# Fitting a nanobody to bacterial aspartate kinase

This site on bacterial aspartate kinase mixes greasy side chains with polar and charged ones, across strands and the loops between them. Covering the greasy ones is favorable, but each polar group covered along the way gives up water and needs a new partner. A binder has to manage both on one surface. Ours is a 117-residue nanobody, and every structure and binding effect described here comes from computation rather than experiment.

Target sequence: MKEVKSMEDVLVRGIALSKNQAKISIDGVPDVPGTAAKIFTALAKENINIDLIVQGAPDAEGKSEITFTVSRDEADKAVEIMEKVKEELGAKRVTCDKEVAKVSIVGVGMRTHPGVAARMFSALAKENINIELISTSEILISCLVREKEGEKAVKILHKEFELEKE

Starting nanobody: QVQLQESGGGLVEAGGSLRLSCLGSGLSSRFELVGWFRQAPGKEREFVASINGGGGYTNYADSVKGRFTISRDNAKNTVYLQMSSLKPEDTAVYYCAGLTSSLREVWGQGTQVTVSS

This is the structural model for those sequences.
Amino acid sequence: MKEVKSMEDVLVRGIALSKNQAKISIDGVPDVPGTAAKIFTALAKENINIDLIVQGAPDAEGKSEITFTVSRDEADKAVEIMEKVKEELGAKRVTCDKEVAKVSIVGVGMRTHPGVAARMFSALAKENINIELISTSEILISCLVREKEGEKAVKILHKEFELEKE
Amino acid sequence: QVQLQESGGGLVEAGGSLRLSCLGSGLSSRFELVGWFRQAPGKEREFVASINGGGGYTNYADSVKGRFTISRDNAKNTVYLQMSSLKPEDTAVYYCAGLTSSLREVWGQGTQVTVSS
Repeated sequence: MKEVKSMEDVLVRGIALSKNQAKISIDGVPDVPGTAAKIFTALAKENINIDLIVQGAPDAEGKSEITFTVSRDEADKAVEIMEKVKEELGAKRVTCDKEVAKVSIVGVGMRTHPGVAARMFSALAKENINIELISTSEILISCLVREKEGEKAVKILHKEFELEKE
Repeated sequence: QVQLQESGGGLVEAGGSLRLSCLGSGLSSRFELVGWFRQAPGKEREFVASINGGGGYTNYADSVKGRFTISRDNAKNTVYLQMSSLKPEDTAVYYCAGLTSSLREVWGQGTQVTVSS
């Protein structure tokens, strides 16, 4: 059994995969205070939980893109809501991509140990797995990958971090 | 809506024991992983212990190994933290956090543990 050689390996406690994900984007939203709140309030009113939220930098016209994930089961309803919000905001378009999976490293002190994230991303990159979204918290480093790459990503990360199996 | 609620905190003398509970509730309240964290005044929140959905994989911070035990009762959707040989340094607000099946992170509100010497 290969010895763990880095402090980052000691922090990692598990790898998890969820295919119950859909990536939704709304493009051309005004980059002004309250825009994100309007979007996410509309989703919350319909009891749709959201995750992995990213807002892009505004373009030359002051418009940006907001991307988030929802459960795959709620994706169609979420798109329906977002199409109405698109009209209210004068946004450009809504897209939905259900062919994604979330892969998470679970551990301790993830926010303060950037070396763990670097190892995760490097290991995936060596196997040509593209990362579309990244999120970190105290107990998670999560990334969104193509659904077809999810199981492969899990195997790569198990090997990289030498996690014990039972 | 999915929620976690801690209970069992309180004041205890050094060397004593205390058992914290983390109750999961909501329509889809099964958690694939539950962890305990703590935060003392003026310090960053730190990991204490974790347990997976099946109960077969547990992890502990070095500072609590041998003194704290995490367990779960899936029939009650409850995770326990049994704390023994408590020290004043264990004084903190204890939080439970869990991962849902979609890997969404959920946190409880915290429960105060105070260890007097």

Numbering is sequential along each chain and follows no antibody scheme. Mutations are always in the nanobody, and each mutant is built on and compared with the template, the best design so far. The starting template has no reliable predicted binding mode.

## CDR2 and the middle of CDR3

Tyr57Arg + Leu103His comes out behind in the prediction. Neither the template nor the mutant docks convincingly, so there are no contacts to explain why these more polar side chains in CDR2 and CDR3 fare worse.

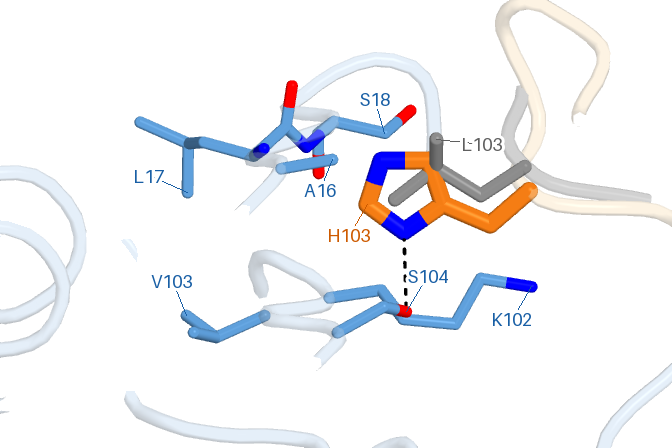
Leu103His near target Ala16, Leu17, Ser18 and Lys102, with the old side chain gray, the new one orange and target residues blue. The close-ups each come from a single predicted structure, whose polar contacts are dashed; some don't hold up in repeat predictions, and the text doesn't count them.

Tyr57Lys + Ser101Asp comes out ahead in the prediction and becomes the template. A defined complex now appears, in which the nanobody's Asp101 hydrogen-bonds to target Asn20 and, through its backbone, to target Ser18. A short carboxylate is a natural acceptor for an asparagine amide. Lys57 has no lasting contact with the target, which makes Asp101 the more obvious contributor, but the two are not tested separately.

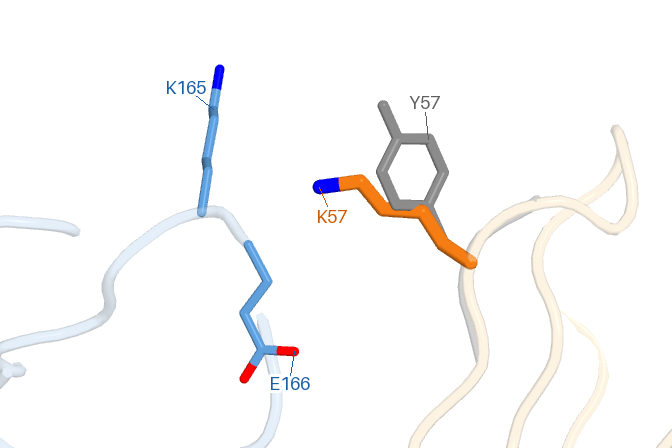
Tyr57Lys near target Lys165 and Glu166, with the old binder laid onto the new pose.

For Asp101Val + Ser102Gln, the predicted effect is negative. In the template, Asp101 holds target Ser18 and Asn20, while the backbone of the neighboring Ser102 bonds to target Gln21 and Lys102. The mutant has no dependable pose. Valine cannot replace a side-chain hydrogen bond and glutamine needs more room than serine, so either could unsettle the loop.

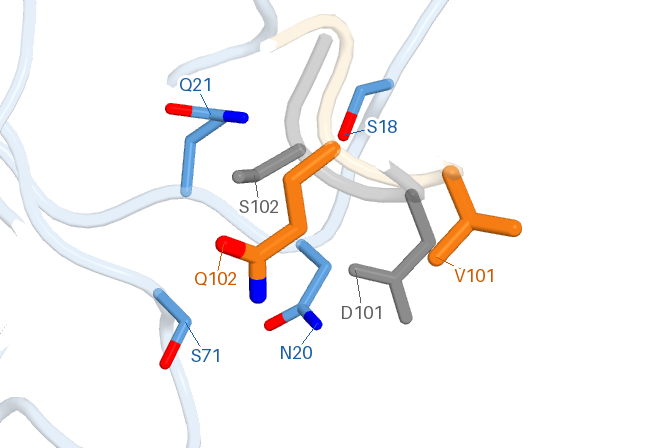
Asp101Val + Ser102Gln beside target Ser18, Asn20, Gln21 and Ser71.

Leu103Gly is predicted to be helpful, and the template takes it on. The leucine lay against target Ala16, Leu17, Ser18 and Lys102, with a backbone hydrogen bond to that lysine. Glycine gives up the packing, keeps the bond and adds another to target Ser18, while Asp101 loses its own bond to that serine. Over in CDR2, the nanobody's Asn59 gains a hydrogen bond to target Arg13. Removing the side chain probably lets the main chain settle closer to the target's strands.

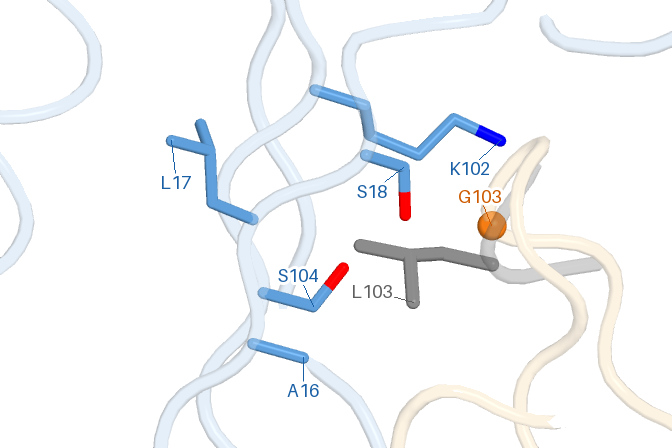
Leu103Gly against target Ala16, Leu17, Ser18, Lys102 and Ser104.

Ser102Tyr ranks worse than the template. The tyrosine does what the serine did, resting on target Asn20 and Ser71 and bonding through its backbone to target Gln21. The nanobody's Leu33 picks up contact with target Ala16, but Gly103 loses its new bond to target Ser18. In this background the ring seems to shift the loop without finding new partners.

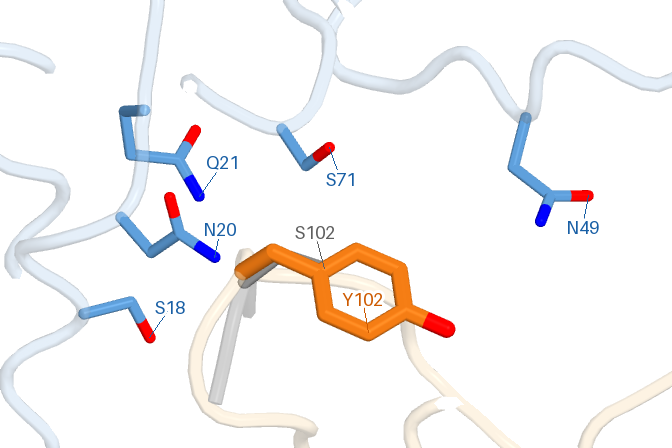
Ser102Tyr among target Ser18, Asn20, Gln21, Asn49 and Ser71.

## Around target Arg13 and Asn20

Asn59Leu + Ser102Arg scores far below the template, and the complex is no longer confidently placed. Asn59 had been lying against target Arg13 and hydrogen-bonding to both its side chain and its backbone, bonds that a leucine side chain cannot make. Arginine also puts a long, charged group where a small serine met target Asn20 and Ser71. The blame cannot be divided between them.

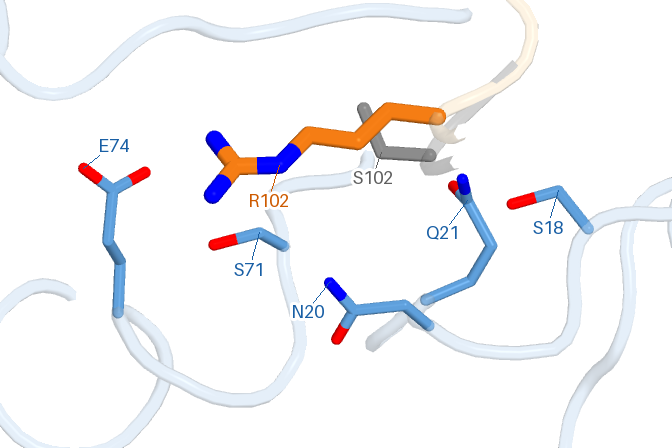
Ser102Arg near target Asn20, Gln21, Ser71 and Glu74.

Ser50Gly + Arg104Gly is predicted to be very harmful. In the template, the nanobody's Ser50 hydrogen-bonds to the backbone of target Arg13, and its Arg104 leans on target Asn49. With both side chains gone, no convincing pose remains. Two glycines in a row may also leave CDR3 too floppy.

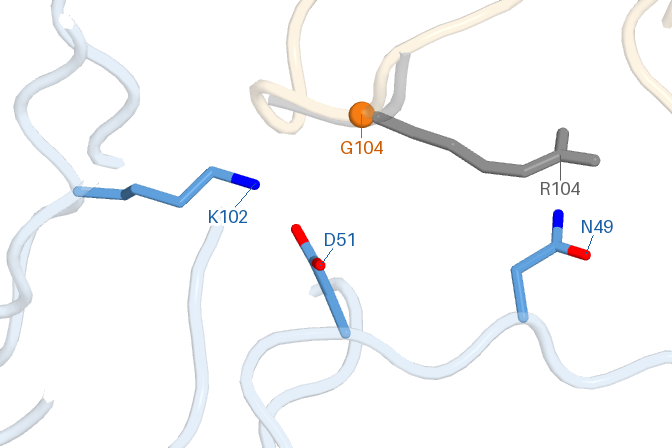
Arg104Gly near target Asn49, Asp51 and Lys102.

The predicted effect of Asn59Thr + Asp101Met is strongly negative, again with no trustworthy pose. Threonine is polar, but it may lack the reach and geometry for the bonds that Asn59 makes to target Arg13. Asp101 only grazes target Ser18, Lys19 and Asn20 in this template, though a long, greasy methionine could still sit badly among them.

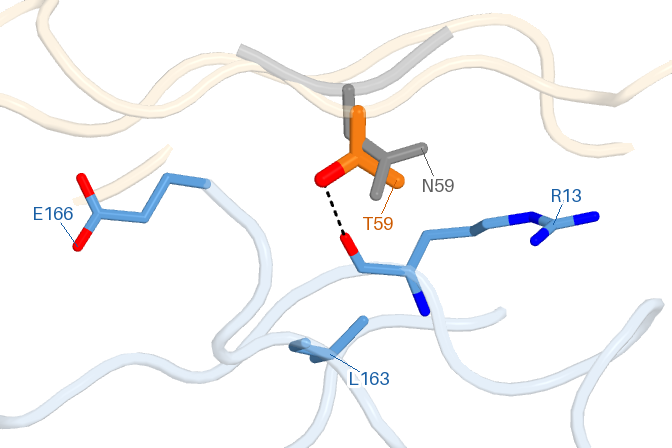
Asn59Thr near target Arg13, Leu163 and Glu166.

Leu33Phe + Ser102Tyr scores above the template and replaces it. In CDR1, Phe33 covers target Val106 as the leucine did. Tyr102 still rests on target Asn20 and Ser71, though without the backbone bond to Gln21. Asp101 gains a main-chain hydrogen bond with target Lys19, while the bonds from Gly103 to target Ser18 and from Asn59 to the Arg13 side chain disappear.

Since Ser102Tyr alone fell behind on the same template, Phe33 makes the difference in this pair, perhaps by filling the space over the valine more completely. Whether it would help without the tyrosine is untested.

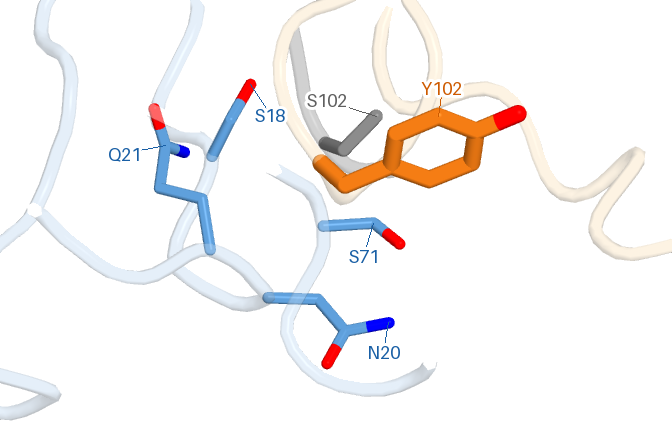
Ser102Tyr beside target Ser18, Asn20, Gln21 and Ser71.

Asn59Asp comes out behind in the prediction. The aspartate forms a salt bridge with target Arg13, but it gives up the asparagine's packing on that residue and its hydrogen bond to the arginine's backbone. Tyr102 regains a backbone bond to target Gln21, and Asp101 loses the one with target Lys19. An amide can donate a hydrogen bond where a carboxylate cannot, and here that is probably worth more than pairing the charges.

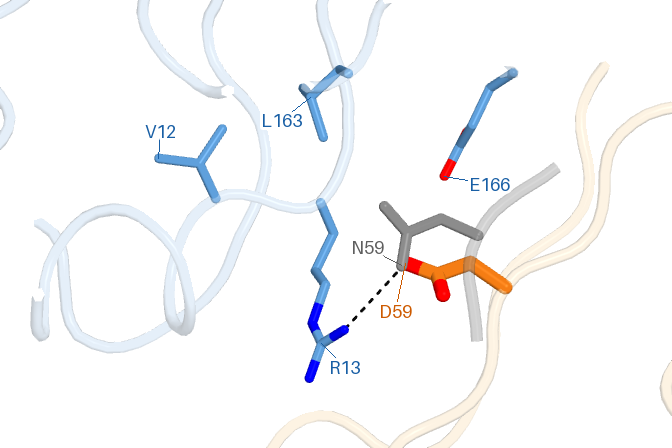
Asn59Asp near target Val12, Arg13, Leu163 and Glu166.

## The CDR3 main chain

Asp101Glu ranks much worse than the template. The charge is unchanged, but where aspartate paired its backbone with those of target Lys19 and Asn20, glutamate merely brushes target Ser18 and Asn20. The nanobody's Thr100 also loses its backbone bond to target Ser18, and Asn59 no longer packs on target Arg13.

New contacts do not compensate, although framework Arg45 and Phe47 reach target Glu138 and Val108, respectively, and Tyr102 bonds to target Gln21. One extra methylene appears to be enough to pull this stretch of main chain out of register.

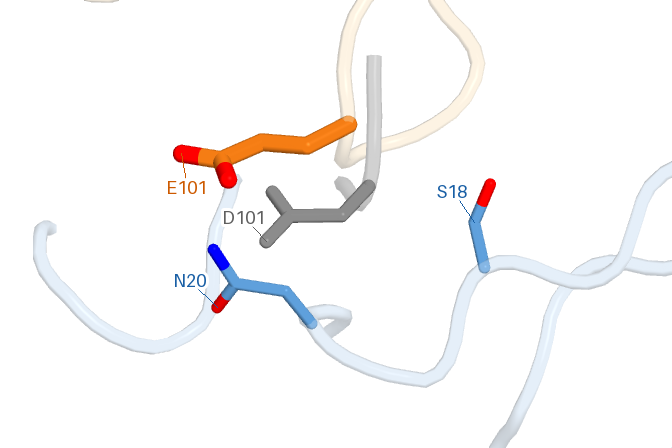
Asp101Glu beside target Ser18 and Asn20.

Thr100Arg + Tyr102Pro falls far behind in the prediction. Arg100 loses the threonine's backbone bond to target Ser18 and only skims target Asn49 and Lys102. Pro102 keeps the contact with target Ser71 but not with Asn20. Between them, Asp101 gains a bond to target Ser18 and loses both main-chain bonds with Lys19 and Asn20, while the nanobody's Arg104 comes off target Asn49. Proline restricts the backbone and has no amide hydrogen, so it is a plausible culprit, but the bulky arginine may contribute too.

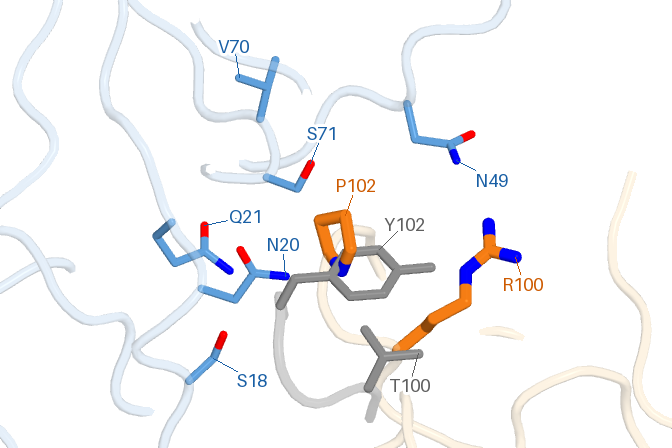
Thr100Arg + Tyr102Pro near target Ser18, Asn20, Gln21, Asn49 and Ser71.

## Facing target Asn49 and the Ser137 loop

Glu105Tyr is predicted to be severely harmful. The nanobody's glutamate hydrogen-bonds to target Ser137 while lying against target Ile139 and Leu140. Those greasy neighbors might seem to invite a ring, yet with tyrosine the model finds no reliable pose. The site probably needs a slender side chain with an acceptor at its tip.

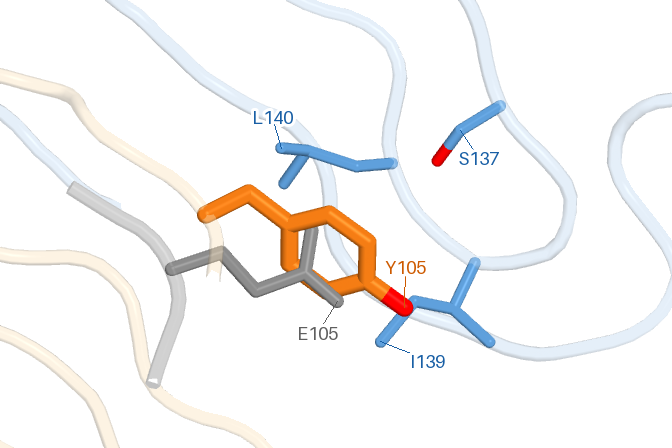
Glu105Tyr beside target Ser137, Ile139 and Leu140.

With Arg104Leu the predicted effect is positive, and the mutation joins the template. Leucine rests on target Asn49 just as arginine did, and framework Arg45 gains packing against target Glu138. The arginine had no salt bridge or hydrogen bond to the target, so leucine likely supplies the useful bulk without the cost of shielding a charge from water.

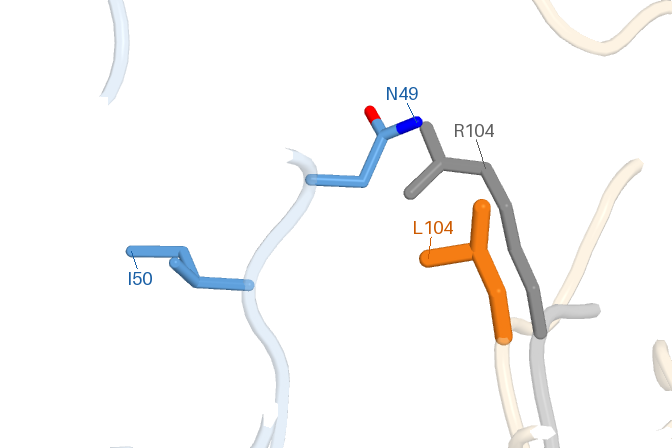
Arg104Leu beside target Asn49 and Ile50.

Glu105Thr scores far below this template, and the pose becomes uncertain. Threonine has a hydroxyl, but it is probably too short to reach target Ser137 while covering Ile139 and Leu140, and it lacks the glutamate's charge.

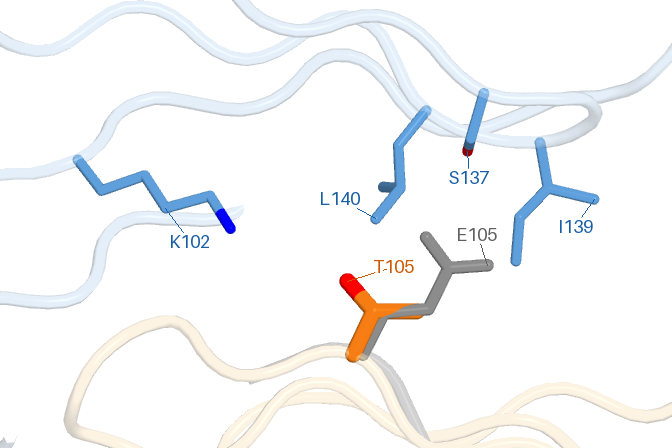
Glu105Thr near target Lys102, Ser137, Ile139 and Leu140.

Glu105Tyr, now tried alongside Leu104, again ranks far worse. The glutamate's hold on target Ser137, Ile139 and Leu140 is lost with no credible pose in its place, so changing the neighboring residue has not made the ring acceptable.

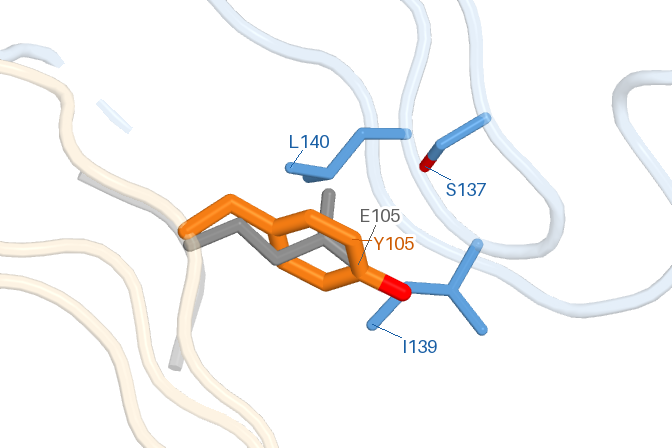
Glu105Tyr in the Leu104 background, beside target Ser137, Ile139 and Leu140.

## Across the three loops

Phe33Ile + Tyr102Thr is predicted to be harmless, roughly level with the template, which stays as it is. Ile33 touches target Gly14 and Ala16 as well as Val106. Thr102 keeps the contacts with target Asn20 and Ser71 but not the tyrosine's packing on Gln21. Asn59 trades its bond to the backbone of target Arg13 for one to the side chain, the backbone of the nanobody's Tyr60 also bonds to that arginine, and Asp101 gains a bond to target Asn20. Neither ring seems essential when both are replaced together, although a gain at one position could hide a loss at the other.

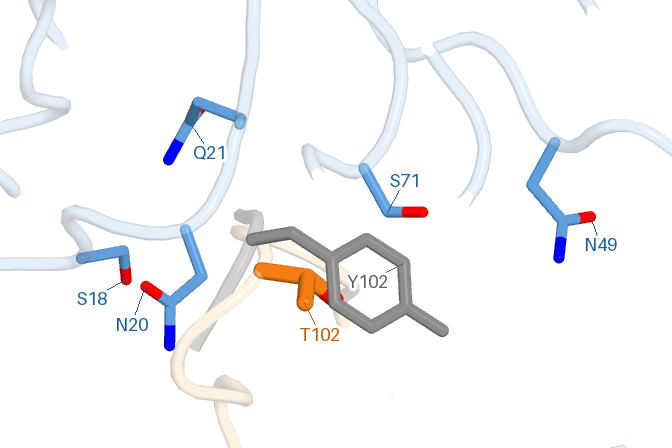
Tyr102Thr among target Ser18, Asn20, Gln21, Asn49 and Ser71.

For Asn59Glu + Glu105Phe, the predicted effect is sharply negative, and no binding mode can be trusted. The pair removes the amide that bonds to the backbone of target Arg13 and the carboxylate that bonds to target Ser137. Either loss could matter, since an acid at nanobody position 59 and a ring at 105 have each fallen behind on their own.

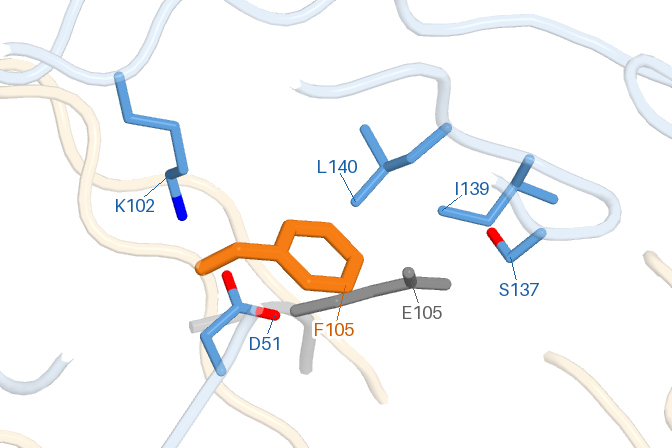
Glu105Phe near target Asp51, Lys102, Ser137, Ile139 and Leu140.

## The whole interface

The best design carries Leu33Phe + Tyr57Lys + Ser101Asp + Ser102Tyr + Leu103Gly + Arg104Leu. It ranks far better than the starting nanobody, and its interface is predicted with confidence.

Final nanobody: QVQLQESGGGLVEAGGSLRLSCLGSGLSSRFEFVGWFRQAPGKEREFVASINGGGGKTNYADSVKGRFTISRDNAKNTVYLQMSSLKPEDTAVYYCAGLTDYGLEVWGQGTQVTVSS

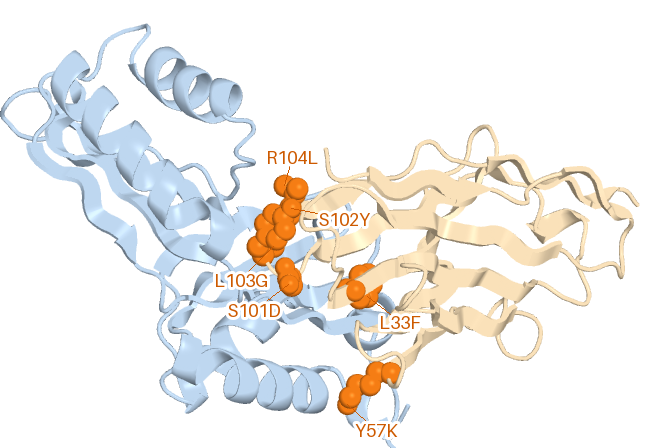
The final complex, with the target pale blue, the nanobody pale orange and the side chains that differ from the start as orange spheres.

The predictions favor a CDR3 that lays its main chain against the target, with Thr100 bonding to target Ser18, Asp101 to target Lys19 and Asn20, and Gly103 to target Lys102. That arrangement does best with a short acid at nanobody position 101, no side chain at 103, and leucine at 104 against target Asn49. On either side, the predictions favor two specific polar residues, Asn59 for target Arg13 and Glu105 for target Ser137.

Hydrophobic contacts complete the modelled interface. Phe33 covers target Val106, and Leu99 meets target Leu140. From the framework, Phe37 packs on target Val108 and Ile139, Trp107 on Ile139 and Phe47 on Arg13, while Arg45 forms a salt bridge with target Glu138. Of these, only position 33 is varied. It is best considered together with 102, as Phe with Tyr and Ile with Thr do about equally well.

The predictions argue against lengthening Asp101, putting a ring or a short side chain in place of Glu105, and exchanging the amide of Asn59 for an acid, even when that buys a salt bridge. Proline at 102, arginine at 100 and glycine at 50 or 104 are also suspect, though each appears only in a double mutant.